# Antibody changes against a nif11-like leader peptide

The target is a putative ribosomally synthesized peptide with a nif11-like leader, from Prolixibacteraceae.

Target sequence (residues written without a prefix): MAINDAMKFIRESQKDYELRKQVNQCTPDDLFEKLKALGYEFDQSEFEESINMMHVKCQFEEQANQLMQTDMWFKMLLS

Starting antibody Fv (heavy chain H: and light chain L:, each numbered sequentially): VH: QVQLQESGPGLVAPSQSLSITCTVSGFSLTSYKVNWVRQPPGKGLEWLGMIWRDGSTSYNSALKSRLSISKDNSKSQVFLKMNSLHTDDTARYYCARAQISYMDYWGQGTTVTVSS VL: DIVLTQSPASLSASVGETVTITCRASGNVYKFTAWYQQKQGKSPQLLVYYADYLADGVPSRFSGSGSGTQYSLKINSLQPDDFGSYYCQHYLNDIFTFGGGTKLEIK

Predicted complex (target, then binder):
């Protein structure tokens, strides 16, 4: 299920400098194709659902801040 | 290679309008955002506004009533218009390409002097 | 709106020294910060984005750090070519804001 790919991408983009750098170079039109080439197949609604699911599991403010940062970052990639 | 170049009037009288053109090459205006930033002599950088790839805009709240940003994708041009000029609007005006949350390529800037 | 307070406003240092410039935000900016170098008479150039990512072609003696409301630019082993002005910047809610700048002068 593509939710698993979205959650994997969220976790890895928080700690993998080179992954984040490569994704930062995308335009909105080629973002999801690039992500698929990197091993992550999901759409925007699956990303949003994954953020919501992971937010419910946060126990600490730092975890929630990192997740919010990732959500904001991804929305900026699309705009 | 990515380039941005500003072209403006040089000298403008107070109360008149400023029009500056940013001509871009090496990238498409349908794929990137473009910002306008100014710098008064001897002072810091001040963000003026941004145009998104879809043509929507965002402006510095203090200047919003006087600013208009537009573009022509087919000509690779972004336009800044500022109305009701004051001498305090004397500055070097830059356009810059935005990548997500930062400006990775800047034009050389064009100096605009607002004086009688 | 978020206010960025940059310090110091000016700084003198010798070649070979290490300097740190700070940028304090009035609220959490979630690492959506960048640093720019501006040499006299030139356009700004990107040094650091996303708080701690080094822009392509920038020497590794530059580094950024920070989270929340506190951010820093560090320049190791200062070179003569490093003098000029430095600006921090944030982006949130479709708005860019710059810090007031730091003028770095080589002794």
């Amino acid at each position: 299920m593509a939710i698993n790919d979205a959650m994997k991408f969220i976790r890895e983009s928080q700690k993998d400098y080179e992954l984040r750098k490569q994704v930062n170079q995308c335009t909105p039109d080629d973002l999801f194709e690039k992500l698929k080439a990197l091993g992550y197949e999901f759409d925007q609604s699956e990303f949003e659902e994954s953020i919501n699911m992971m937010h419910v599991k946060c126990q600490f403010e730092e975890q929630a801040n990192q997740l919010m940062q990732t959500d904001m970052w991804f929305k900026m990639l699309l705009s | 290679q990515v380039q941005l170049q500003e072209s403006g009037p040089g000298l403008v009288a107070p109360s008149q309008s400023l029009s500056i053109t940013c001509t871009v090459s090496g990238f498409s205006l349908t794929s990137y955002k473009v910002n306008w930033v100014r710098q008064p002599p001897g002072k810091g950088l001040e963000w003026l506004g941004m145009i998104w790839r879809d043509g929507s805009t965002s402006y510095n709240s203090a200047l919003k009533s006087r600013l208009s940003i537009s573009k022509d994708n087919s000509k690779s041009q972004v336009f800044l218009k500022m109305n009701s000029l004051h001498t305090d609007d004397t500055a070097r005006y830059y356009c810059a390409r935005a990548q997500i949350s930062y400006m990775d390529y800047w034009g050389q800037g064009t100096t605009v002097t607002v004086s009688s | 709106d978020i206010v960025l307070t940059q310090s110091p406003a000016s700084l003198s240092a010798s070649v070979g020294e290490t300097v740190t410039i700070t940028c304090r935000a009035s609220g959490n900016v979630y690492k959506f910060t960048a640093w720019y170098q501006q040499k006299q008479g030139k356009s700004p150039q990107l040094l650091v984005y996303y708080a701690d990512y080094l822009a392509d072609g920038v020497p590794s003696r530059f580094s950024g750090s920070g989270s929340g409301t506190q951010y820093s630019l560090k320049i190791n082993s200062l070179q003569p070519d490093d003098f000029g002005s430095y600006y921090c910047q944030h982006y949130l809610n479709d708005i860019f804001t710059f810090g007031g700048g730091t003028k770095l002068e080589i002794k």

All structures and effects here come from computer predictions, and none has been confirmed by experiment.

## Round 1: H:Y32->D

In the starting design, our first template, H:Y32 of CDR-H1 rests against T27 in a target loop. Changing it to aspartate seems to hurt predicted binding badly.

The variant has no reliable pose to inspect. A short, charged side chain probably cannot replace the ring's broad contact, and it may also be repelled by the target's nearby D29.

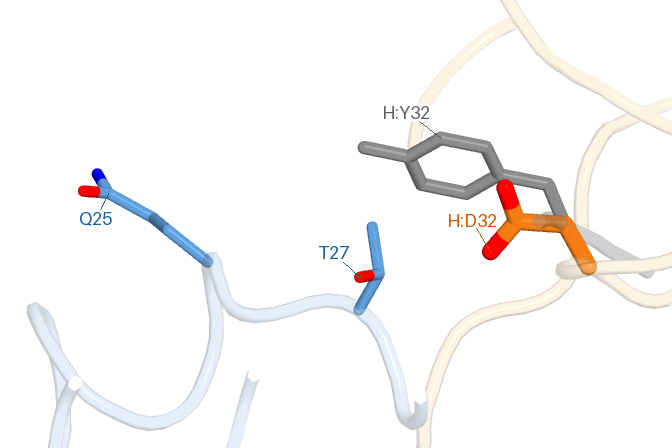
H:Y32->D beside Q25 and T27, with the old side chain in gray, the new one in orange and target residues in blue. Here and below, any dashes link polar atoms that lie close in one sampled model; some don't hold up in repeat predictions, and the text doesn't count them.

## Round 2: L:F32->Y

L:F32 of CDR-L1 nestles among Q69, M72, W73 and M76 on the target's C-terminal helix. Upon the change to tyrosine, the modelled complex forms far less readily.

No dependable pose emerges. Tyrosine adds only a hydroxyl, which suggests that this largely hydrophobic patch has no room or no partner for it.

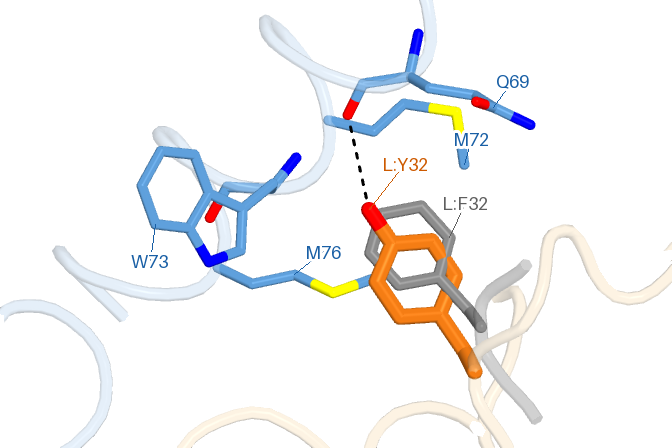
L:F32->Y with target residues Q69, M72, W73 and M76.

## Round 3: H:A98->R and L:K31->Q

Neither H:A98 in CDR-H3 nor L:K31 in CDR-L1 has a lasting contact with the target. Following both changes, predicted binding is enhanced, and this design becomes the template.

H:R98 just reaches M76 and S79, while L:Q31 stays out of contact. H:K33 now meets S79 and hydrogen-bonds to its backbone. L:Y50 trades its bonds to R20 and Q69 for one to N24, and L:Y30 loses its backbone bond to Q69. A better grip on the target's tail may be the reason, though neither change can be credited alone.

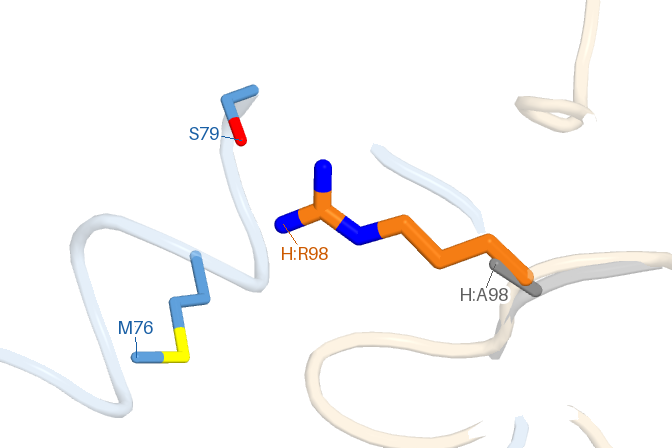
H:A98->R with target residues M76 and S79.

## Round 4: L:Y49->R

L:Y49, a framework residue, only grazes K21 and N24. Arginine here is worth a look, because it is predicted to impair binding severely.

The complex cannot be placed with confidence, and such light contacts hardly explain that. Positive charge may be unwelcome beside the target's K21, or the ring may support the neighbouring antibody loops.

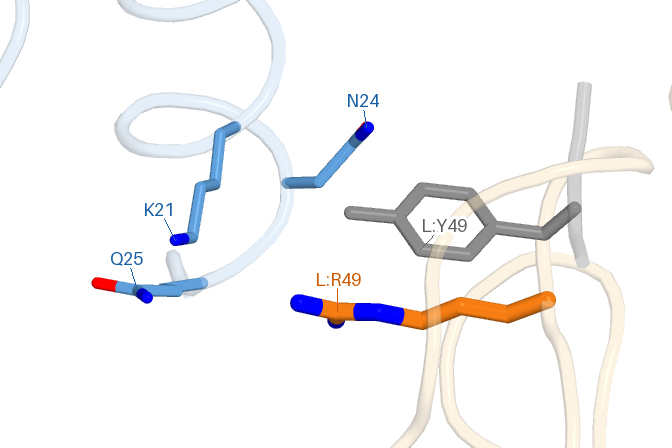
L:Y49->R with target residues K21, N24 and Q25.

## Round 5: H:Y102->T and L:Y49->Q

H:Y102 in CDR-H3 brushes N24, and L:Y49 lightly touches K21 and N24. This pair of changes seems to hurt predicted binding, so the template stays.

Neither new residue keeps a steady contact. L:Y53 gains a hydrogen bond to E18 but leaves R20, and H:S31 and H:Y32 come away from T27. Removing both rings may let the target shift. Glutamine is neutral, so charge may not be the whole story at L:49, although H:T102 could equally be responsible.

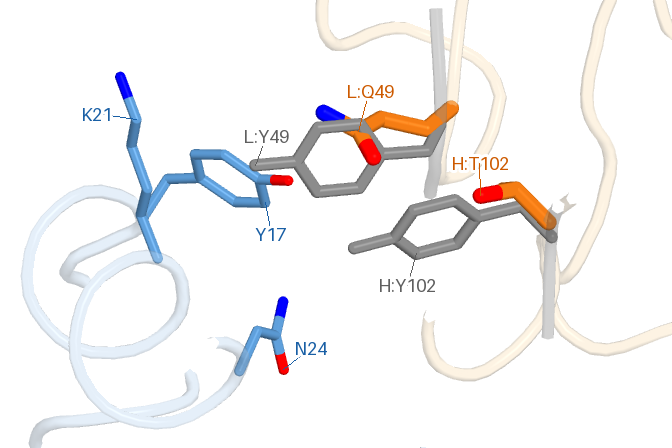
L:Y49->Q and H:Y102->T with target residues Y17, K21 and N24.

## Round 6: L:F32->L

This round puts leucine where the L:F32 ring meets Q69, M72, W73 and M76. Upon this change, the complex is predicted to form much less readily.

There is no trustworthy pose. Leucine is hydrophobic but lacks a flat aromatic face. Taken with the tyrosine result, this suggests that the site selects for phenylalanine's particular shape.

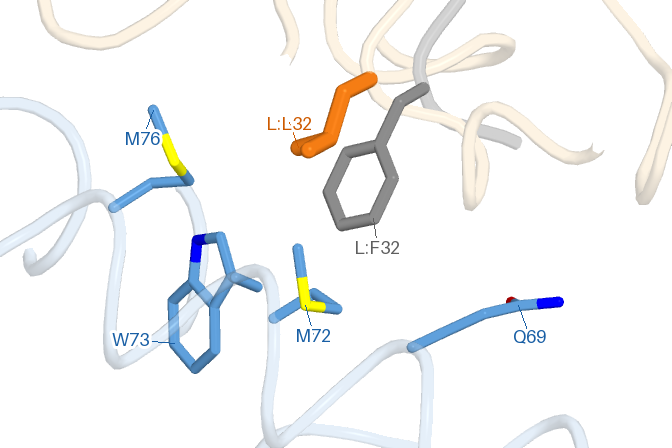
L:F32->L with target residues Q69, M72, W73 and M76.

## Round 7: H:K33->S and L:Y91->F

H:K33 in CDR-H1 lies against S79 and hydrogen-bonds to its backbone, while L:Y91 in CDR-L3 leans on M76. Following the two changes, computed binding is enhanced, and both enter the template.

H:S33 only skims S79, and L:F91 keeps the M76 contact. H:R98 now bonds to the backbone of M76 and S79, and H:R53 to that of L78. Shortening the lysine plausibly lets the arginines reach the end of the helix, where exposed carbonyls welcome hydrogen-bond donors. Losing a hydroxyl beside methionine may help too, but the effects cannot be separated.

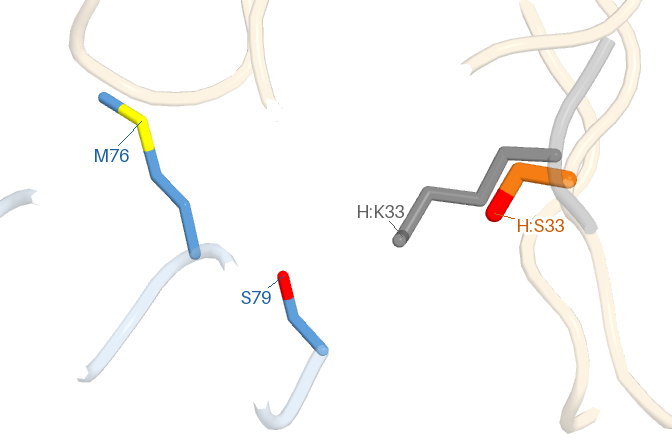
H:K33->S with target residues M76 and S79.

## Round 8: H:S31->V and L:F32->V

H:S31 in CDR-H1 sits at the fringe of T27, P28 and D29, and L:F32 covers Q69, M72, W73 and M76. The double valine is worth a look, because it greatly impairs predicted binding.

No convincing pose is found. Given the earlier changes at L:32, the missing ring is the likelier cause, though H:V31 may contribute.

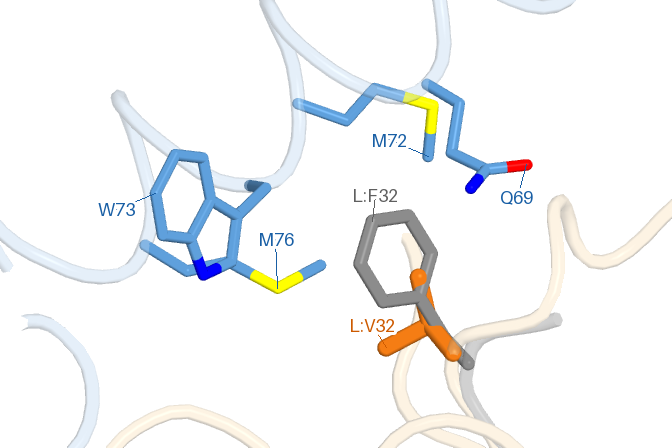
L:F32->V with target residues Q69, M72, W73 and M76.

## Round 9: H:I100->P and L:D56->L

H:I100 in CDR-H3 fits against N24, M76 and L77, and L:D56 in CDR-L2 forms a salt bridge with K21. Together, the changes seem to hurt modelled binding, and neither is kept.

H:P100 holds M76 and L77 but loses N24, and its neighbour H:Q99 loses a bond to the N24 backbone. The salt bridge goes as well. L:Y50 swaps a bond to W73 for one to Q69, and L:Y53 gains one to the Y17 backbone. Proline may bend the loop away from N24, but the lost charge pair could also matter.

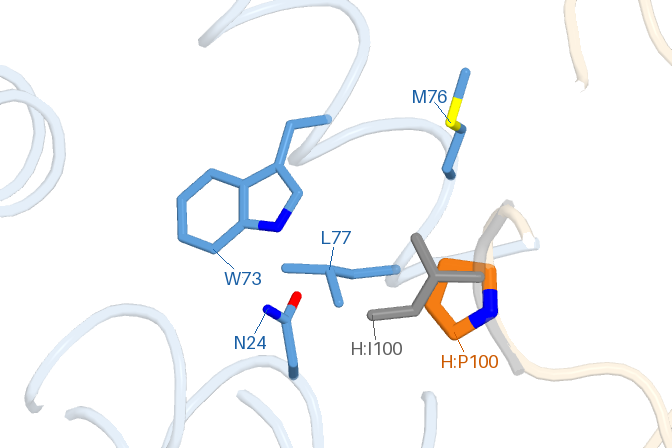
H:I100->P with target residues N24, W73, M76 and L77.

## Round 10: H:Y102->R

H:Y102 makes only a glancing contact with N24. Upon the change to arginine, the predicted complex forms more readily, giving a new template.

H:R102 hydrogen-bonds to the backbone of N24. That residue lies near the end of a helix, where a long, positive donor is likely a good match. H:S31 gains a bond to D29, L:Q31 gains one to Q69, and L:Y49 settles against N24. The L:Y50 bond to W73 and the L:D56 salt bridge with K21 both disappear, so that charge pair appears dispensable.

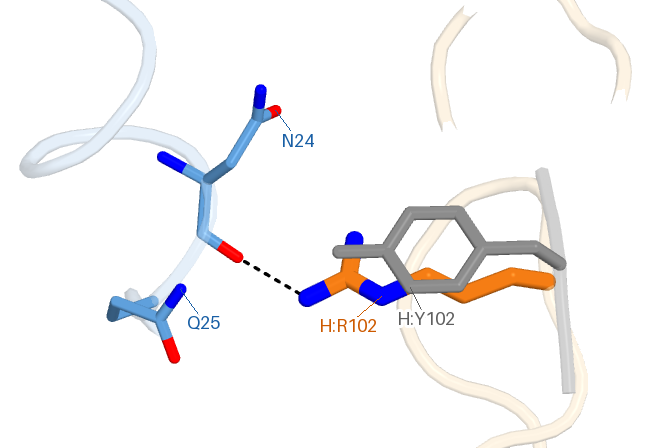
H:Y102->R with target residues N24 and Q25.

## Round 11: L:Q31->T and L:L54->V

L:Q31 hydrogen-bonds to Q69, and L:L54 in CDR-L2 is in faint contact with Y17. Following these changes, predicted binding is sharply reduced, and the template stands.

Both new residues keep their contacts, so the local picture explains little. However, L:Y30 and L:Y50 lose the bonds to Q69 that they have in the current template, and L:Y49 loses one to Q25. Threonine and valine both branch close to the backbone, and either might nudge the light-chain loops out of position.

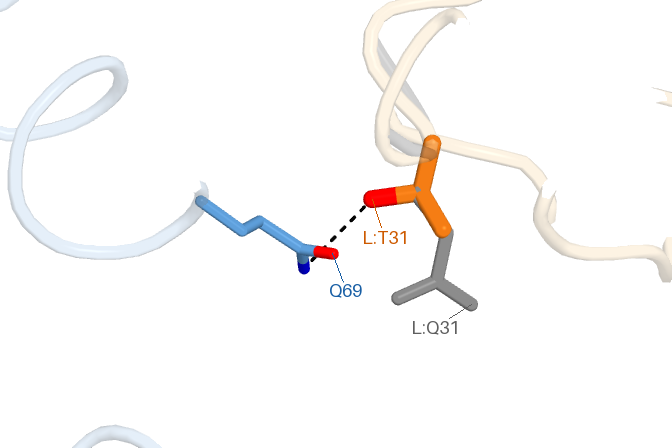
L:Q31->T with target residue Q69.

## Round 12: H:I100->R and H:R102->L

H:I100 touches N24, M76 and L77, while H:R102 bonds to the N24 backbone. Moving the arginine along the loop is worth a look, because it is computed to impair binding heavily.

H:R100 bonds to the backbone of N24 and C26 and still contacts M76 and L77. H:S101 also reaches M76, but H:L102 has no lasting contact. Meanwhile H:S31, H:Y32 and H:W52 lose D29, T27 and S79 respectively. The bulkier arginine may push the other heavy-chain loops away, and leucine's side chain cannot donate a hydrogen bond. New bonds evidently need not mean a better interface.

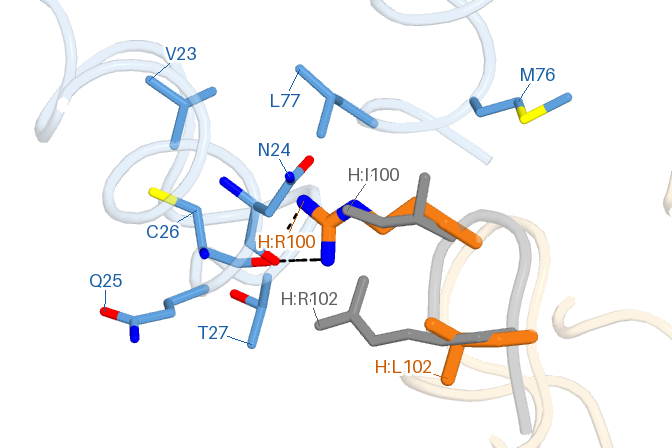
H:I100->R and H:R102->L with target residues V23 to T27, M76 and L77.

## Round 13: H:D104->Y and L:Y30->G

H:D104 in CDR-H3 has no steady hold on the target. L:Y30 in CDR-L1 lies along M68, Q69 and M72, and its own backbone bonds to Q69. This combination seems to hurt predicted binding greatly and is set aside.

H:Y104 stays out of contact, and L:G30 hardly reaches Q69. L:Q31 and L:Y50 lose their bonds to Q69, as does L:Y49 to Q25. The tyrosine ring probably steadies this network, though an indirect effect of H:Y104 remains possible.

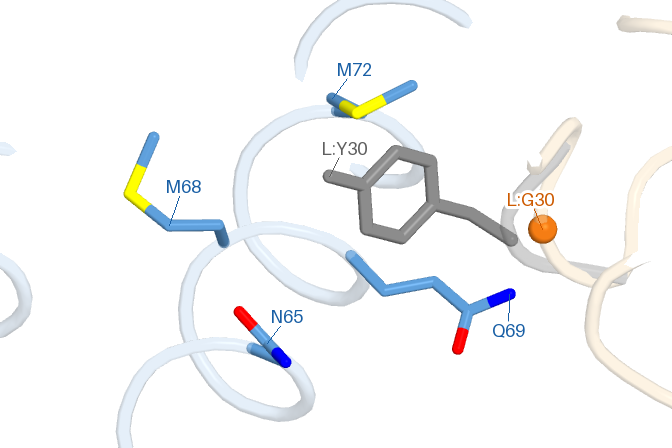
L:Y30->G with target residues N65, M68, Q69 and M72.

## Round 14: L:Y30->R and L:Y49->F

L:Y30 covers M68, Q69 and M72, with a backbone bond to Q69. L:Y49 rests on N24 and hydrogen-bonds to Q25. Upon both changes, the modelled complex forms far less readily, so the template is unchanged.

L:R30 spans the same residues, L:F49 keeps N24, and L:L92 newly touches M72, but the bonds to Q69 and Q25 are gone. Arginine may be a poor substitute for a ring against methionines, and phenylalanine lacks the hydroxyl that Q25 could use. Either might explain the drop.

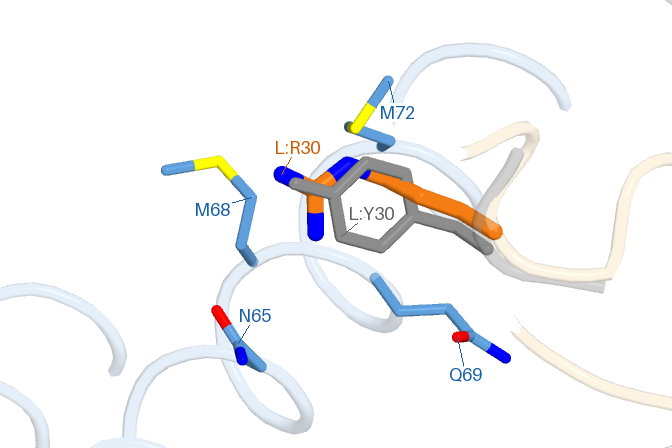
L:Y30->R with target residues N65, M68, Q69 and M72.

## Round 15: L:Y53->R and L:F91->N

L:Y53 in CDR-L2 lies across Y17, R20 and K21, bonding to R20 and the Y17 backbone. L:F91 presses on M76. Following these changes, predicted binding is steeply reduced, and neither is carried forward.

With no credible pose, we have only chemistry to go on. Arginine would face the positive R20 and K21, while asparagine would put a small polar group against methionine.

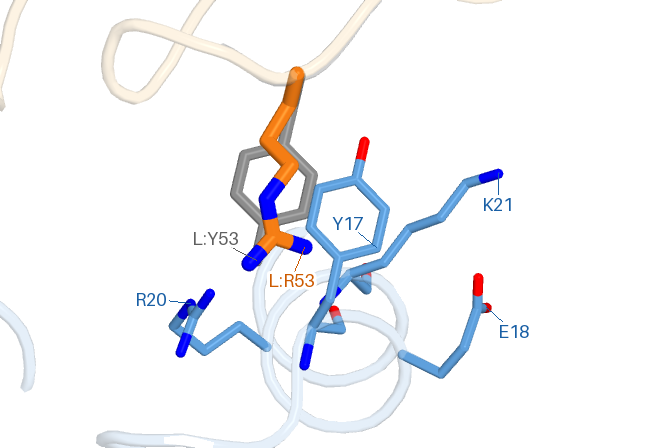
L:Y53->R laid onto the earlier design's pose, with target residues Y17, E18, R20 and K21.

## Round 16: H:W52->S and L:Y30->T

H:W52 in CDR-H2 rests against S79, and L:Y30 contacts M68, Q69 and M72. This pair is worth a look, because it strongly impairs modelled binding. The template holds.

H:S52 loses the target, and L:T30 only brushes Q69. L:F32 and L:Y50 lose their contacts with Q69, and L:Y49 loses its bond to Q25. The resemblance to round 13 points toward the missing L:Y30 ring, although removing tryptophan may cost something too.

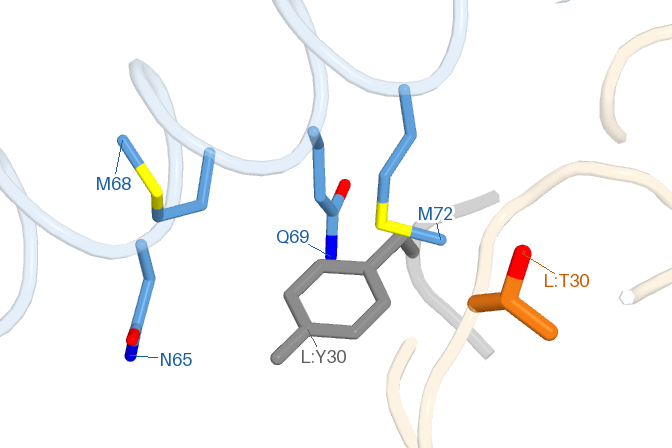
L:Y30->T with target residues N65, M68, Q69 and M72.

## Round 17: L:F32->V

Here valine alone replaces the ring that contacts Q69, M72, W73 and M76. The change seems to hurt predicted binding severely and is not kept.

Again there is no reliable pose. Valine is probably too small to cover the patch, and it could account for round 8 without any help from H:S31->V.

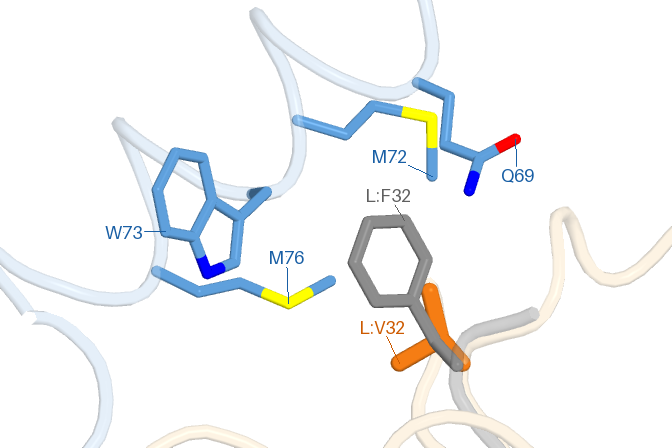
L:F32->V with target residues Q69, M72, W73 and M76.

## The resulting design

The best design comes from round 10 and carries H:K33->S, H:A98->R, H:Y102->R, L:K31->Q and L:Y91->F. Its interface is modelled confidently, and it is predicted to bind far better than the start.

Final sequence: VH: QVQLQESGPGLVAPSQSLSITCTVSGFSLTSYSVNWVRQPPGKGLEWLGMIWRDGSTSYNSALKSRLSISKDNSKSQVFLKMNSLHTDDTARYYCARRQISRMDYWGQGTTVTVSS VL: DIVLTQSPASLSASVGETVTITCRASGNVYQFTAWYQQKQGKSPQLLVYYADYLADGVPSRFSGSGSGTQYSLKINSLQPDDFGSYYCQHFLNDIFTFGGGTKLEIK

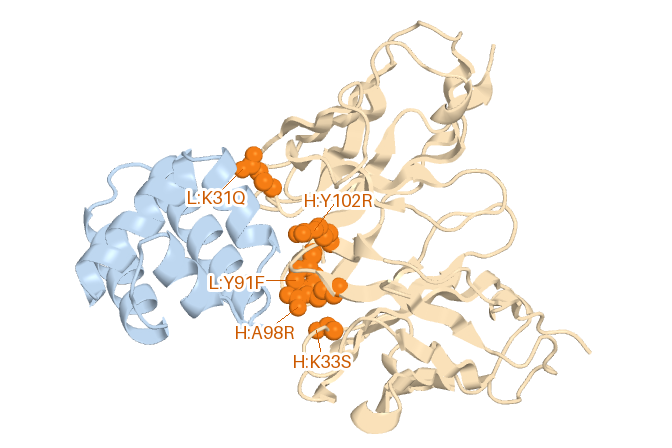
The final complex, with the target in pale blue, the binder in pale orange and side chains that differ from the start as orange spheres.

## What this target wants

The predictions favor aromatic rings against the target's M68, M72, W73 and M76. The clearest requirement is phenylalanine at L:32, where tyrosine, leucine and valine each do badly. They also favor keeping L:Y30 and L:F91 on this helix and H:I100 against M76 and L77, though these were only ever changed in pairs. Hydrogen bonds from L:Y30, L:Q31 and L:Y50 to Q69 complete this side.

Near the ends of the target's helices, the predictions favor long hydrogen-bond donors. H:R102 reaches the N24 backbone and is the only gain traced to a single change. H:Q99 bonds to N24 and C26, while H:R98 and H:R53 hold the M76 to S79 tail, with a small serine at H:33.

Elsewhere, the models prefer tyrosine at H:32 against T27, at L:49 against N24 and Q25, and probably at L:53 across Y17, R20 and K21. They argue against shrinking the interface rings, placing aspartate at H:32, or bringing arginine close to the target's R20 and K21.